The binder, an antibody Fv, covered a mostly beta-strand surface of a bacterial CheW-like domain-containing protein, where hydrophobic side chains lay beside polar and basic ones. All structures and binding outcomes here were computed, not measured.

Target: MVDNKNEVAQDTPQEEKETEEIQQFIGIQLNNEIYGIPVEKIKTIVKPLRITSIPGTSPHIMGLMNLHGEILCVVDVRILLNMGKSVPTDNSRVVVIKTAEGPVGIFCDEVIDIYDIKEKNIEATLLTLSAEISAYIQGQIQVESGLMGILDIEKLLFKQEK

Starting heavy chain (HC) and light chain (LC): VH: QVQLVESGPALVKPTQTLTLTCSFSGFSLSDYGMQVSWIRQPPGKALEWLALISYDDDKSYSSSLKTRLTISKDTSKSQVVLTMTNMDPVDTATYYCARVLEDEDTRLLYIDLWGRGTLVTVSS VL: QPVLTQPPSASGTPGQRVTISCSGSSSNIGNYYVSWYQQVPGTAPKLLIYGNSNRPSGVPDRFSGSKSATSASLAISGLQSEDEADYYCAARQLSPYPSLVFGGGTKLTVL

Modelled complex:
Amino acid sequence: MVDNKNEVAQDTPQEEKETEEIQQFIGIQLNNEIYGIPVEKIKTIVKPLRITSIPGTSPHIMGLMNLHGEILCVVDVRILLNMGKSVPTDNSRVVVIKTAEGPVGIFCDEVIDIYDIKEKNIEATLLTLSAEISAYIQGQIQVESGLMGILDIEKLLFKQEK
Amino acid sequence: QVQLVESGPALVKPTQTLTLTCSFSGFSLSDYGMQVSWIRQPPGKALEWLALISYDDDKSYSSSLKTRLTISKDTSKSQVVLTMTNMDPVDTATYYCARVLEDEDTRLLYIDLWGRGTLVTVSS
Amino acid sequence: QPVLTQPPSASGTPGQRVTISCSGSSSNIGNYYVSWYQQVPGTAPKLLIYGNSNRPSGVPDRFSGSKSATSASLAISGLQSEDEADYYCAARQLSPYPSLVFGGGTKLTVL
């Protein structure tokens, strides 16, 4: 690398920032596992507000939440993944997902961090996951706190009950 | 009248711990939506966000510096304290405290008032 | 390594219009409101624009802000010599707790 670019017959190939594709994920905790959701699918993350139950809905539908005038459905994804019902704590968060039908909240045990991941470092899902859960995982990546499964949130939210 | 004033200026030696106090008046950090943040600016360089503490005692830190930073508040004294461990000459900067407002719309977060800043010099 | 990208400098002559860009990602500008700060050398920054386009009291209407997708822009019309300053954009960052990210700043020179 030249230490003086004056100074140098300076050239334009300085798009070095874009040499590799970086994808951002929010890491959420469900049960004792970490799952990643692509940031581009997320509208925001909030503390749970009042959720008003809707009579007659499936168990995974927690109800409706009013987010500053925007009404959205909140889903218990632990129930969808057959992990048992979510238990609210001070660490609980609602991750608001952008969908074609409008925003949908997913109830999470905790939101861990945002991760910048080089796309090349995402590996195929390994056999440590149950068959039920692995159907909704697009890949996985080692992060400081363990393995993070990249969740196919749209497939999960719109899965057909059998 | 709303104002914030940083303690200092300070001269610290490498490896020492910096403690800065922000004293403010004209608002309460127990009021909904009120927050205080620390931002620094090395000489001739850009602003760098360090930490924030909210009215409900939520805290957030710069990811690159989080292991070195601690923010706390004393609402009865109208003070916010920043502690930064293991100081190094590259940490020489003007340090600002600032009031951050969050509106009912969770998408609105901004600084409406800055302190005058305090110079912290870390000797070489 | 600021999270938001601004040009390091901009210039114009008195009376002209200058724009300063601020580029981010879906984790900040894409989902959240942008604010702008003016810093005259040797002084603390001050709020210039909040909520993408709102001016606080005391800020001349020749300053305007806008946002599109993951980018924001500050426009200064009728450029004046006192507008020579550093300009910073900022936005909320997606996280479980409130946090801010800044641009690298743009030094505006009035010729």
């Amino acid at each position: 690398m030249v230490d003086n670019k004056n100074e140098v017959a300076q050239d334009t190939p300085q798009e070095e920032k874009e040499t590799e594709e970086i994808q951002q994920f929010i890491g959420i905790q469900l049960n004792n596992e970490i799952y990643g959701i692509p940031v581009e699918k997320i509208k925001t993350i909030v503390k749970p507000l009042r959720i008003t139950s809707i009579p007659g809905t499936s168990p995974h539908i927690m109800g409706l939440m009013n987010l500053h005038g925007e009404i959205l459905c909140v889903v218990d994804v632990r129930i969808l993944l057959n992990m048992g019902k979510s238990v609210p704590t001070d660490n609980s968060r609602v991750v608001v997902i952008k969908t074609a039908e409008g925003p949908v909240g997913i109830f999470c045990d905790e939101v861990i961090d945002i991760y910048d991941i080089k796309e090349k470092n995402i590996e195929a899902t390994l056999l440590t996951l149950s068959a039920e859960i692995s159907a909704y995982i697009q890949g996985q990546i080692q992060v400081e706190s363990g393995l993070m499964g990249i969740l196919d949130i749209e497939k999960l939210l719109f899965k057909q009950e059998k | 009248q709303v104002q914030l004033v940083e303690s200092g200026p300070a001269l610290v030696k490498p490896t020492q711990t910096l403690t800065l106090t922000c004293s403010f008046s004209g608002f309460s950090l127990s009021d909904y939506g009120m927050q205080v943040s620390w931002i620094r600016q090395p000489p001739g360089k850009a602003l760098e966000w360090l930490a924030l503490i909210s009215y409900d005692d939520d805290k957030s830190y710069s990811s690159s510096l989080k292991t070195r930073l601690t923010i706390s508040k004393d609402t009865s004294k109208s003070q916010v304290v920043l502690t930064m461990t293991n100081m190094d000459p590259v940490d020489t900067a003007t340090y600002y405290c600032a009031r951050v407002l969050e509106d009912e719309d969770t998408r609105l977060l901004y600084i409406d008032l800055w302190g005058r800043g305090t110079l912290v010099t870390v000797s070489s | 390594q600021p999270v938001l990208t601004q040009p390091p400098s901009a210039s114009g002559t008195p009376g002209q219009r200058v724009t300063i860009s601020c580029s981010g990602s879906s984790s900040n500008i894409g989902n959240y409101y942008v604010s702008w700060y003016q810093q005259v050398p040797g002084t603390a920054p001050k709020l210039l624009i909040y909520g993408n386009s709102n001016r606080p009291s005391g800020v001349p209407d020749r300053f305007s802000g806008s946002k599109s997708a993951t980018s924001a822009s500050l426009a200064i019309s009728g450029l004046q010599s006192e507008d020579e300053a550093d300009y910073y954009c900022a936005a909320r960052q997606l996280s479980p707790y409130p946090s801010l990210v800044f641009g690298g700043g743009t030094k505006l020179t009035v010729l």

Numbering is sequential along each chain. Initially, LC CDR-L3 lay against the hydrophobic patch, CDR-L1 made hydrogen bonds nearby, HC CDR-H2 paired with target K47, and CDR-H3 approached target H68. Each mutant was built on and compared with the incumbent, the best design so far.

## Mutant 1: HC 104

The mutation was E to P at position 104 in HC CDR-H3, where the glutamate grazed target H68. Predicted affinity fell. Proline packed against H68, but losing the acid or stiffening the loop may have outweighed that contact.

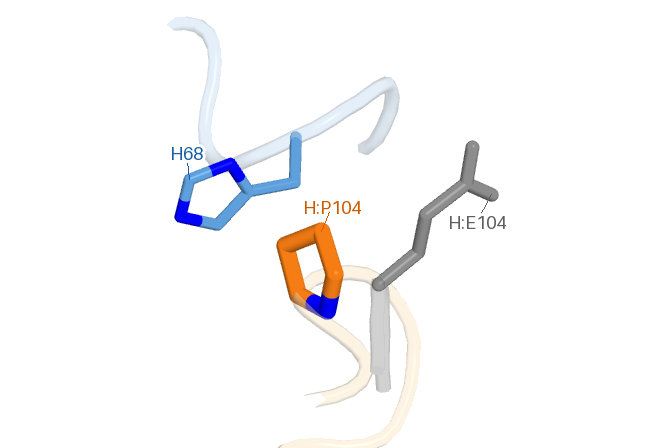
HC E to P at position 104 beside target H68, with the old binder overlaid on the new pose, the old side chain gray, the new one orange and target residues blue. Throughout, dashed lines are the polar contacts of just the one model drawn; only those that persist from model to model count as bonds in the text.

## Mutant 2: HC 104

The same glutamate near target H68 was changed again, E to R at position 104. The modelled interface deteriorated sharply, and no reliable pose emerged. A long cation plausibly suited this rather basic surface poorly.

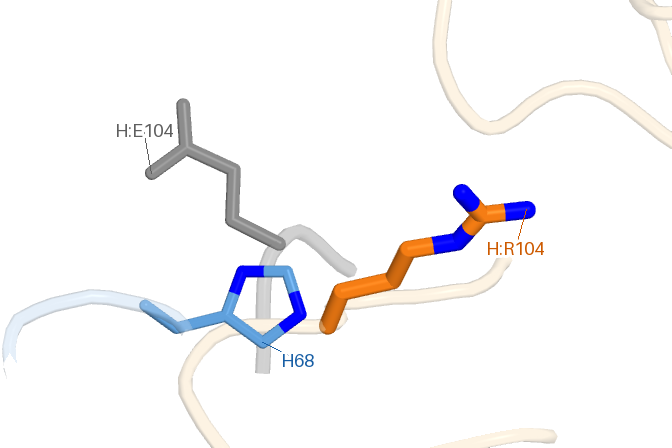
HC E to R at position 104, with target H68.

## Mutant 3: LC 27

In LC CDR-L1, S to N at position 27 replaced a serine hydrogen-bonded to target Q24. The mutant was predicted to bind far more weakly. It could not be placed confidently. Asparagine can also hydrogen-bond, but perhaps not with the geometry of the short hydroxyl.

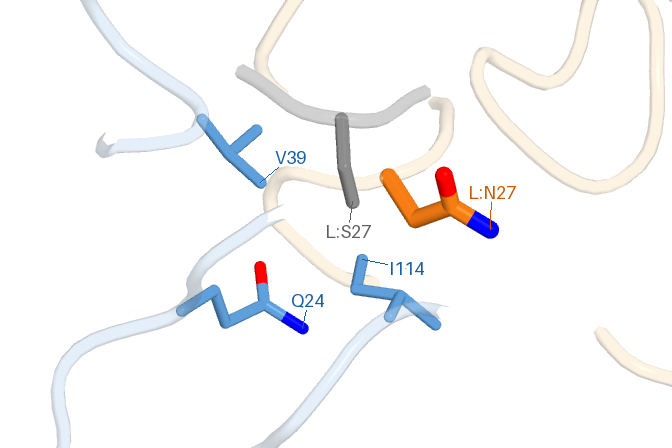
LC S to N at position 27, with target Q24, V39 and I114.

## Mutant 4: LC 95

S to G at position 95 removed a side chain in LC CDR-L3 that only brushed target I45. This was expected to enhance affinity, and the mutant became the incumbent. Glycine touched I45 just as lightly, so the gain may have come from backbone freedom. Neighboring LC P96 now made a backbone hydrogen bond to target R93.

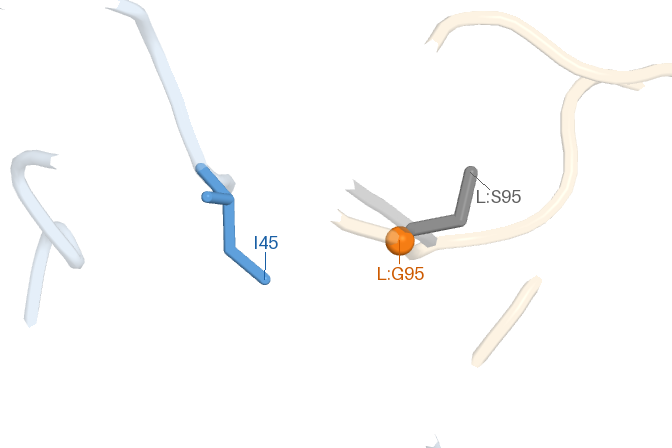
LC S to G at position 95, with target I45.

## Mutant 5: LC 94

LC L94, in CDR-L3, nestled against target I26, V39, I42, T44 and I45. With L to N at position 94, predicted affinity dropped steeply and the pose became uncertain. Asparagine is near leucine in size, so the likely problem was burying a polar amide in a greasy patch.

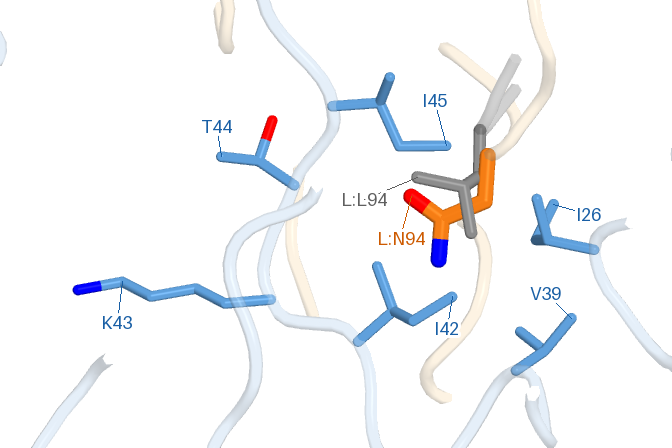
LC L to N at position 94, with target I26, V39, I42, T44 and I45.

## Mutant 6: LC 96

P to I at position 96 replaced the LC proline that rested on target V111 and bonded to R93 through its backbone. The change was expected to hurt. Isoleucine kept the V111 contact but lost the hydrogen bond, perhaps because its branched side chain displaced the backbone.

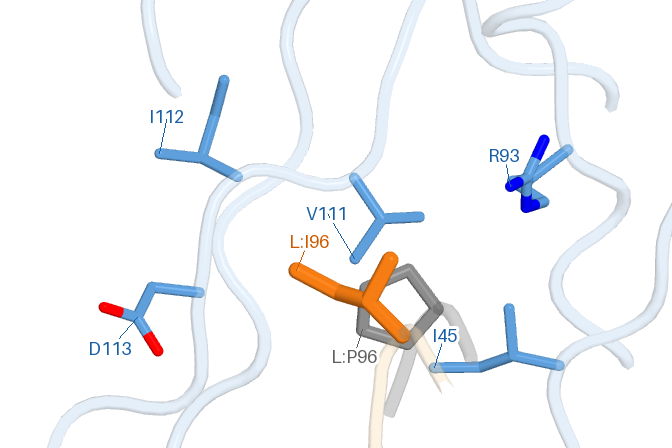
LC P to I at position 96, with target R93 and V111.

## Mutant 7: HC 58

HC D58, in CDR-H2, formed a salt bridge with target K47. After D to L at position 58, the modelled interface deteriorated. Leucine lay against the lysine, but nonpolar contact apparently could not replace the charge pair.

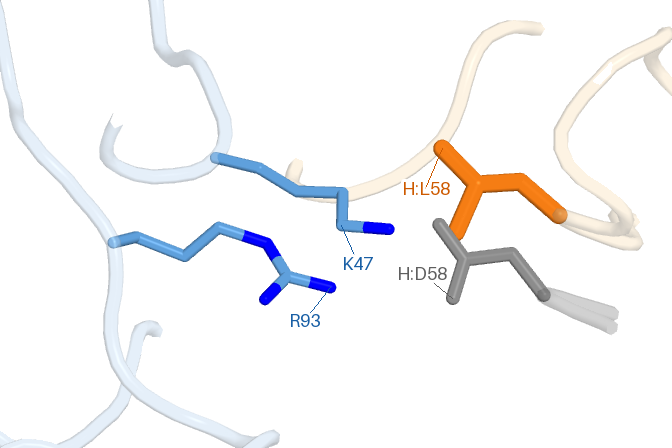
HC D to L at position 58, with target K47 and R93.

## Mutant 8: LC 27

S to H at position 27 revisited the LC serine bonded to target Q24. Weaker binding was predicted. Histidine kept a bond to Q24 and added packing on target V39 and I114, so the contacts did not explain the loss. Nor did size alone, since the smaller asparagine had fared worse.

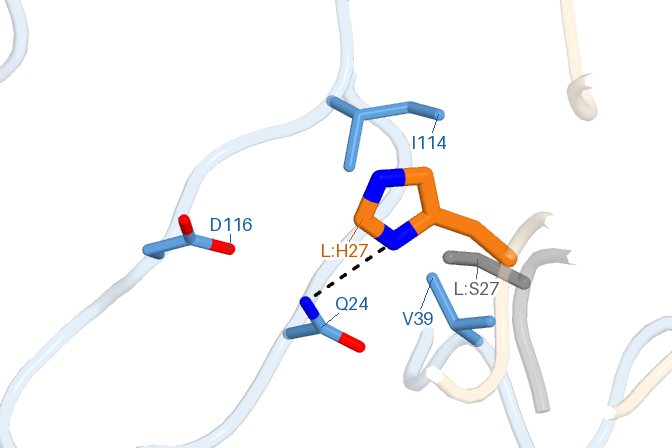
LC S to H at position 27, with target Q24, V39 and I114.

## Mutant 9: HC 58, 106 and 107

This mutant combined HC mutations D to E at position 58, T to G at position 106 and R to Y at position 107. D58 had paired with target K47, T106 had skimmed target T44 and V46, and R107 had sat near the like-charged target K43. Together they were expected to reduce affinity.

E58 bridged target K47 and R93, G106 made no lasting contact, and Y107 packed on target T44, L67 and H68. The pose shifted, bringing HC E104 onto target L49 and HC D105 onto L67 and H68, while LC S27 lost its bond to target Q24. The rearrangement may have cost more than it gained, though no single mutation could be blamed.

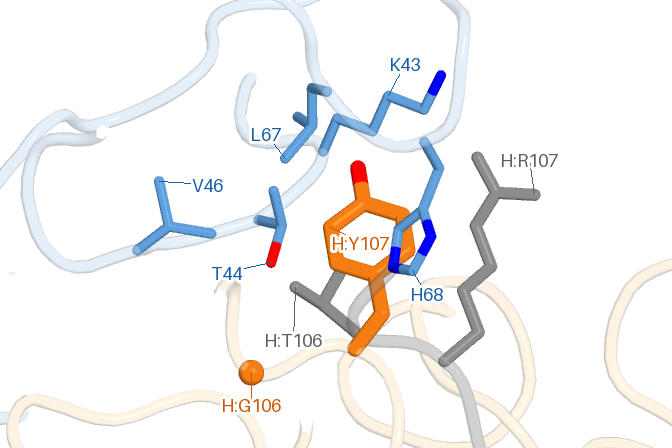
HC R to Y at position 107 and T to G at position 106, with target K43, T44, V46, L67 and H68.

## Mutant 10: LC 97

Y to H at position 97 changed an LC CDR-L3 tyrosine in glancing contact with target R93. Predicted affinity rose, making this the new incumbent. Histidine also only grazed R93, leaving the cause unclear, though a smaller polar ring may have fitted more easily.

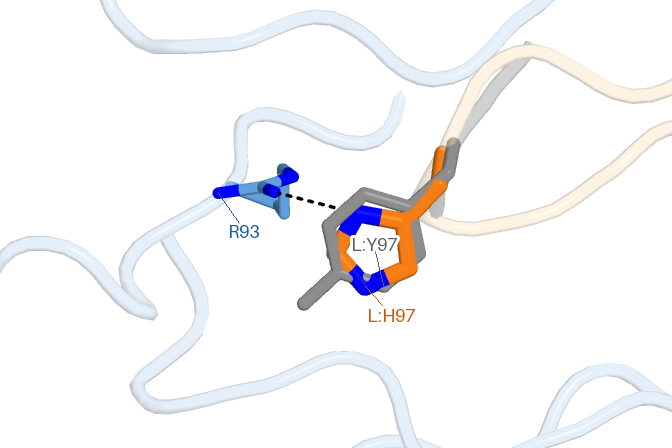
LC Y to H at position 97, with target R93.

## Mutant 11: HC 106, LC 32 and 95

HC T to R at position 106 came with LC Y to F at position 32 and LC G to Y at position 95. The threonine had brushed target T44 and V46, the tyrosine had hydrogen-bonded to T44, and the glycine had grazed target I45. The combination was expected to hurt badly, and it gave no dependable pose. Added positive charge, the missing hydroxyl or bulk at 95 could each have contributed.

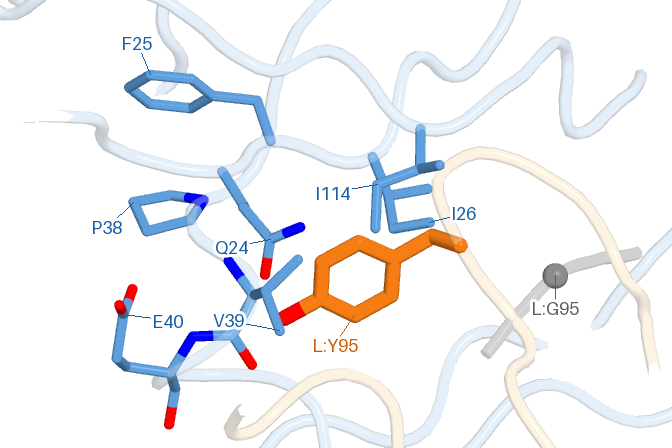
LC G to Y at position 95, overlaid on the earlier design's pose, with target Q24, I26, V39 and I114.

## Mutant 12: LC 96

P to F at position 96 again replaced the LC proline contacting target V111 and R93. Predicted affinity fell a long way. No convincing pose was found, which, alongside the isoleucine result, suggested little room for bulk.

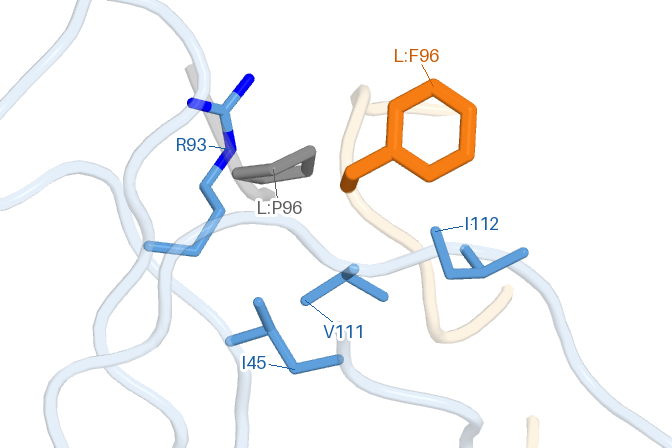
LC P to F at position 96, with target I45, R93 and V111.

## Mutant 13: LC 95

LC G95, lightly touching target I45, underwent G to M at position 95. Much weaker binding was predicted. Methionine reached target I114, but probably crowded or strained a turn that worked best without a side chain.

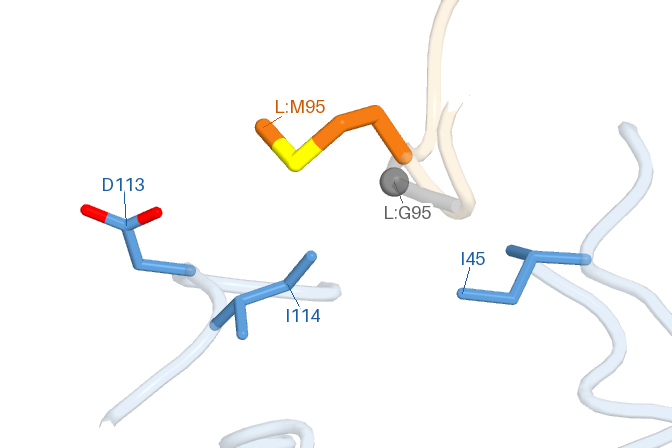
LC G to M at position 95, with target I45 and I114.

## Mutant 14: HC 105

D to E at position 105 lengthened an HC CDR-H3 acid at the edge of target H68. Predicted affinity was essentially unchanged, and the incumbent stayed. Glutamate remained peripheral with the same charge, which probably explained the tie. HC R107 settled against the like-charged target K43.

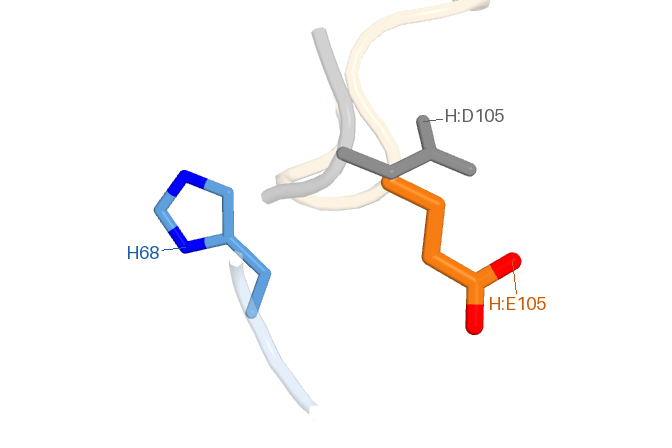
HC D to E at position 105, with the old binder overlaid on the new pose and target H68 drawn.

## Mutant 15: HC 58, LC 52 and 97

HC D to G at position 58 was joined by LC N to D at position 52 and LC H to W at position 97. D58 had by now been packing on target K47, N52 in CDR-L2 had no regular contact, and H97 had brushed target R93. The modelled interface deteriorated markedly.

Neither G58 nor D52 held a contact, while W97 packed on R93. The pose moved, and LC S25 lost its hydrogen bond to target Q24. Losing the acid or adding the large ring might have been responsible, but the effects were not separated.

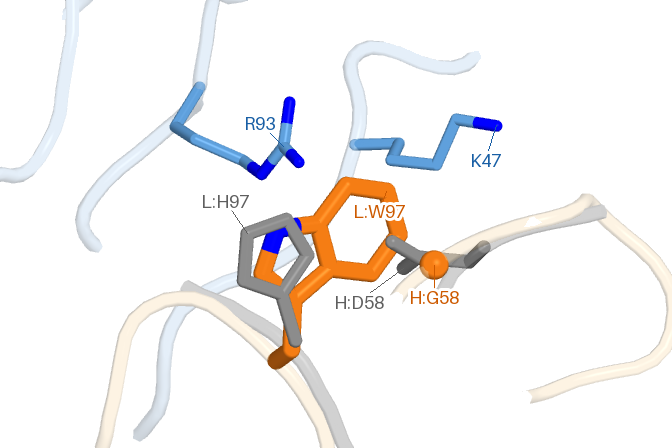
LC H to W at position 97 and HC D to G at position 58, with target K47 and R93.

## Mutant 16: HC 104, LC 26 and 96

HC E to D at position 104 accompanied LC S to T at position 26 and LC P to G at position 96. E104 had come to rest on target H68, S26 in CDR-L1 had skimmed target Q24, V39 and E40, and P96 had contacted target V111 and R93. This mutant was predicted to bind more tightly and took over as incumbent.

D104 stayed on H68, T26 packed on V39, and G96 kept the backbone bond to R93 while giving up V111. Threonine's extra methyl or a more flexible CDR-L3 may have helped, but the credit belonged to the set.

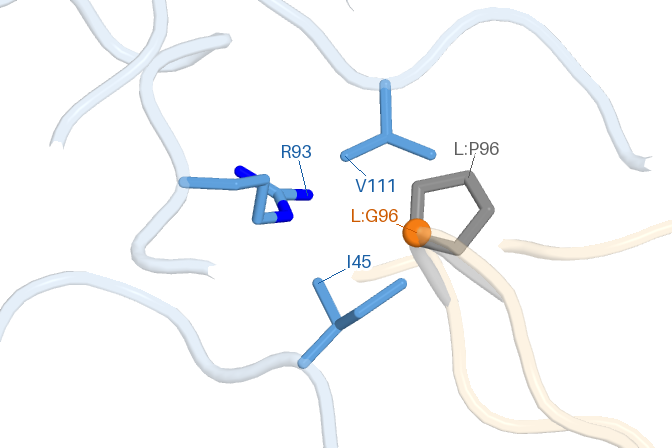
LC P to G at position 96, with target I45, R93 and V111.

## Mutant 17: LC 94

L to W at position 94 enlarged the LC residue seated among target I26, V39, I42, T44 and I45. This was expected to reduce affinity greatly, and no trustworthy pose remained. Tryptophan was presumably too large. Taken with asparagine, it suggested that both shape and hydrophobicity mattered.

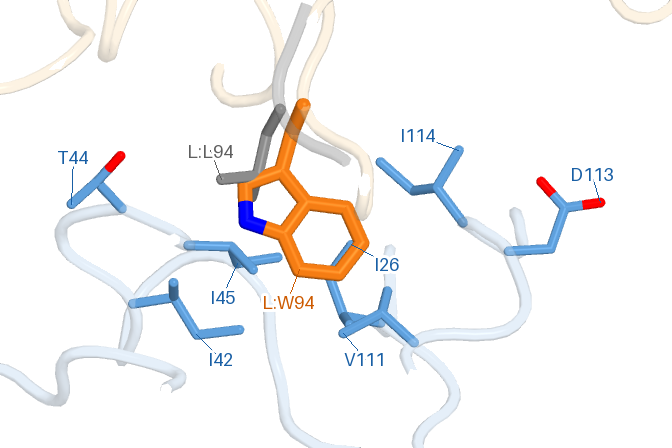
LC L to W at position 94, overlaid on the earlier design's pose, with target I26, I42, T44 and I45.

## What the predictions favored

Mutant 16 was the best overall, with a confidently modelled interface and predicted binding far tighter than at the start. It carried HC D104 and LC T26, G95, G96 and H97.

Final sequences: VH: QVQLVESGPALVKPTQTLTLTCSFSGFSLSDYGMQVSWIRQPPGKALEWLALISYDDDKSYSSSLKTRLTISKDTSKSQVVLTMTNMDPVDTATYYCARVLEDDDTRLLYIDLWGRGTLVTVSS VL: QPVLTQPPSASGTPGQRVTISCSGSTSNIGNYYVSWYQQVPGTAPKLLIYGNSNRPSGVPDRFSGSKSATSASLAISGLQSEDEADYYCAARQLGGHPSLVFGGGTKLTVL

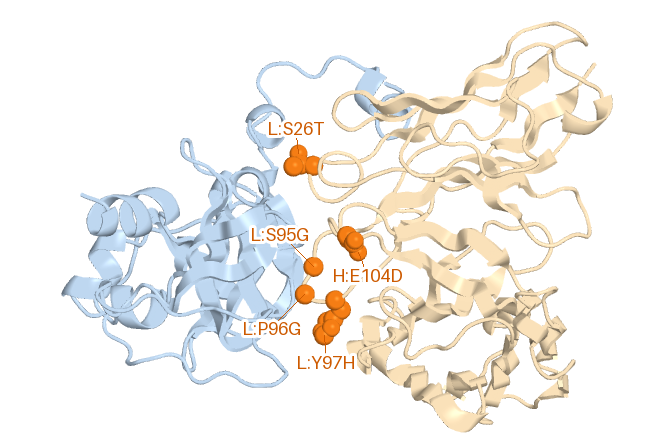
The final complex, with the target pale blue, the binder pale orange and side chains that differ from the start as orange spheres.

The predictions favored a medium-sized aliphatic anchor, LC L94, in the patch formed by target I26, V39, I42, T44 and I45, followed by glycines at LC 95 and 96. Target R93 accepted a compact polar partner, with hydrogen bonds to LC H97 and the G96 backbone in the final model. Hydroxyl side chains suited the rim, with LC S27 bonded to target Q24, LC Y32 bonded to target T44 and LC T26 resting on target V39.

On the HC side, the models favored acids. D56 paired with target K47, D58 lay against K47 and paired with R93, and D104 sat on target H68, which HC Y32 also hydrogen-bonded.

The changes to avoid were a polar or oversized residue at LC 94, bulk at LC 95 or 96, asparagine or histidine at LC 27, and loss of the acid at HC 58 or 104. Extra packing alone often failed to raise predicted affinity.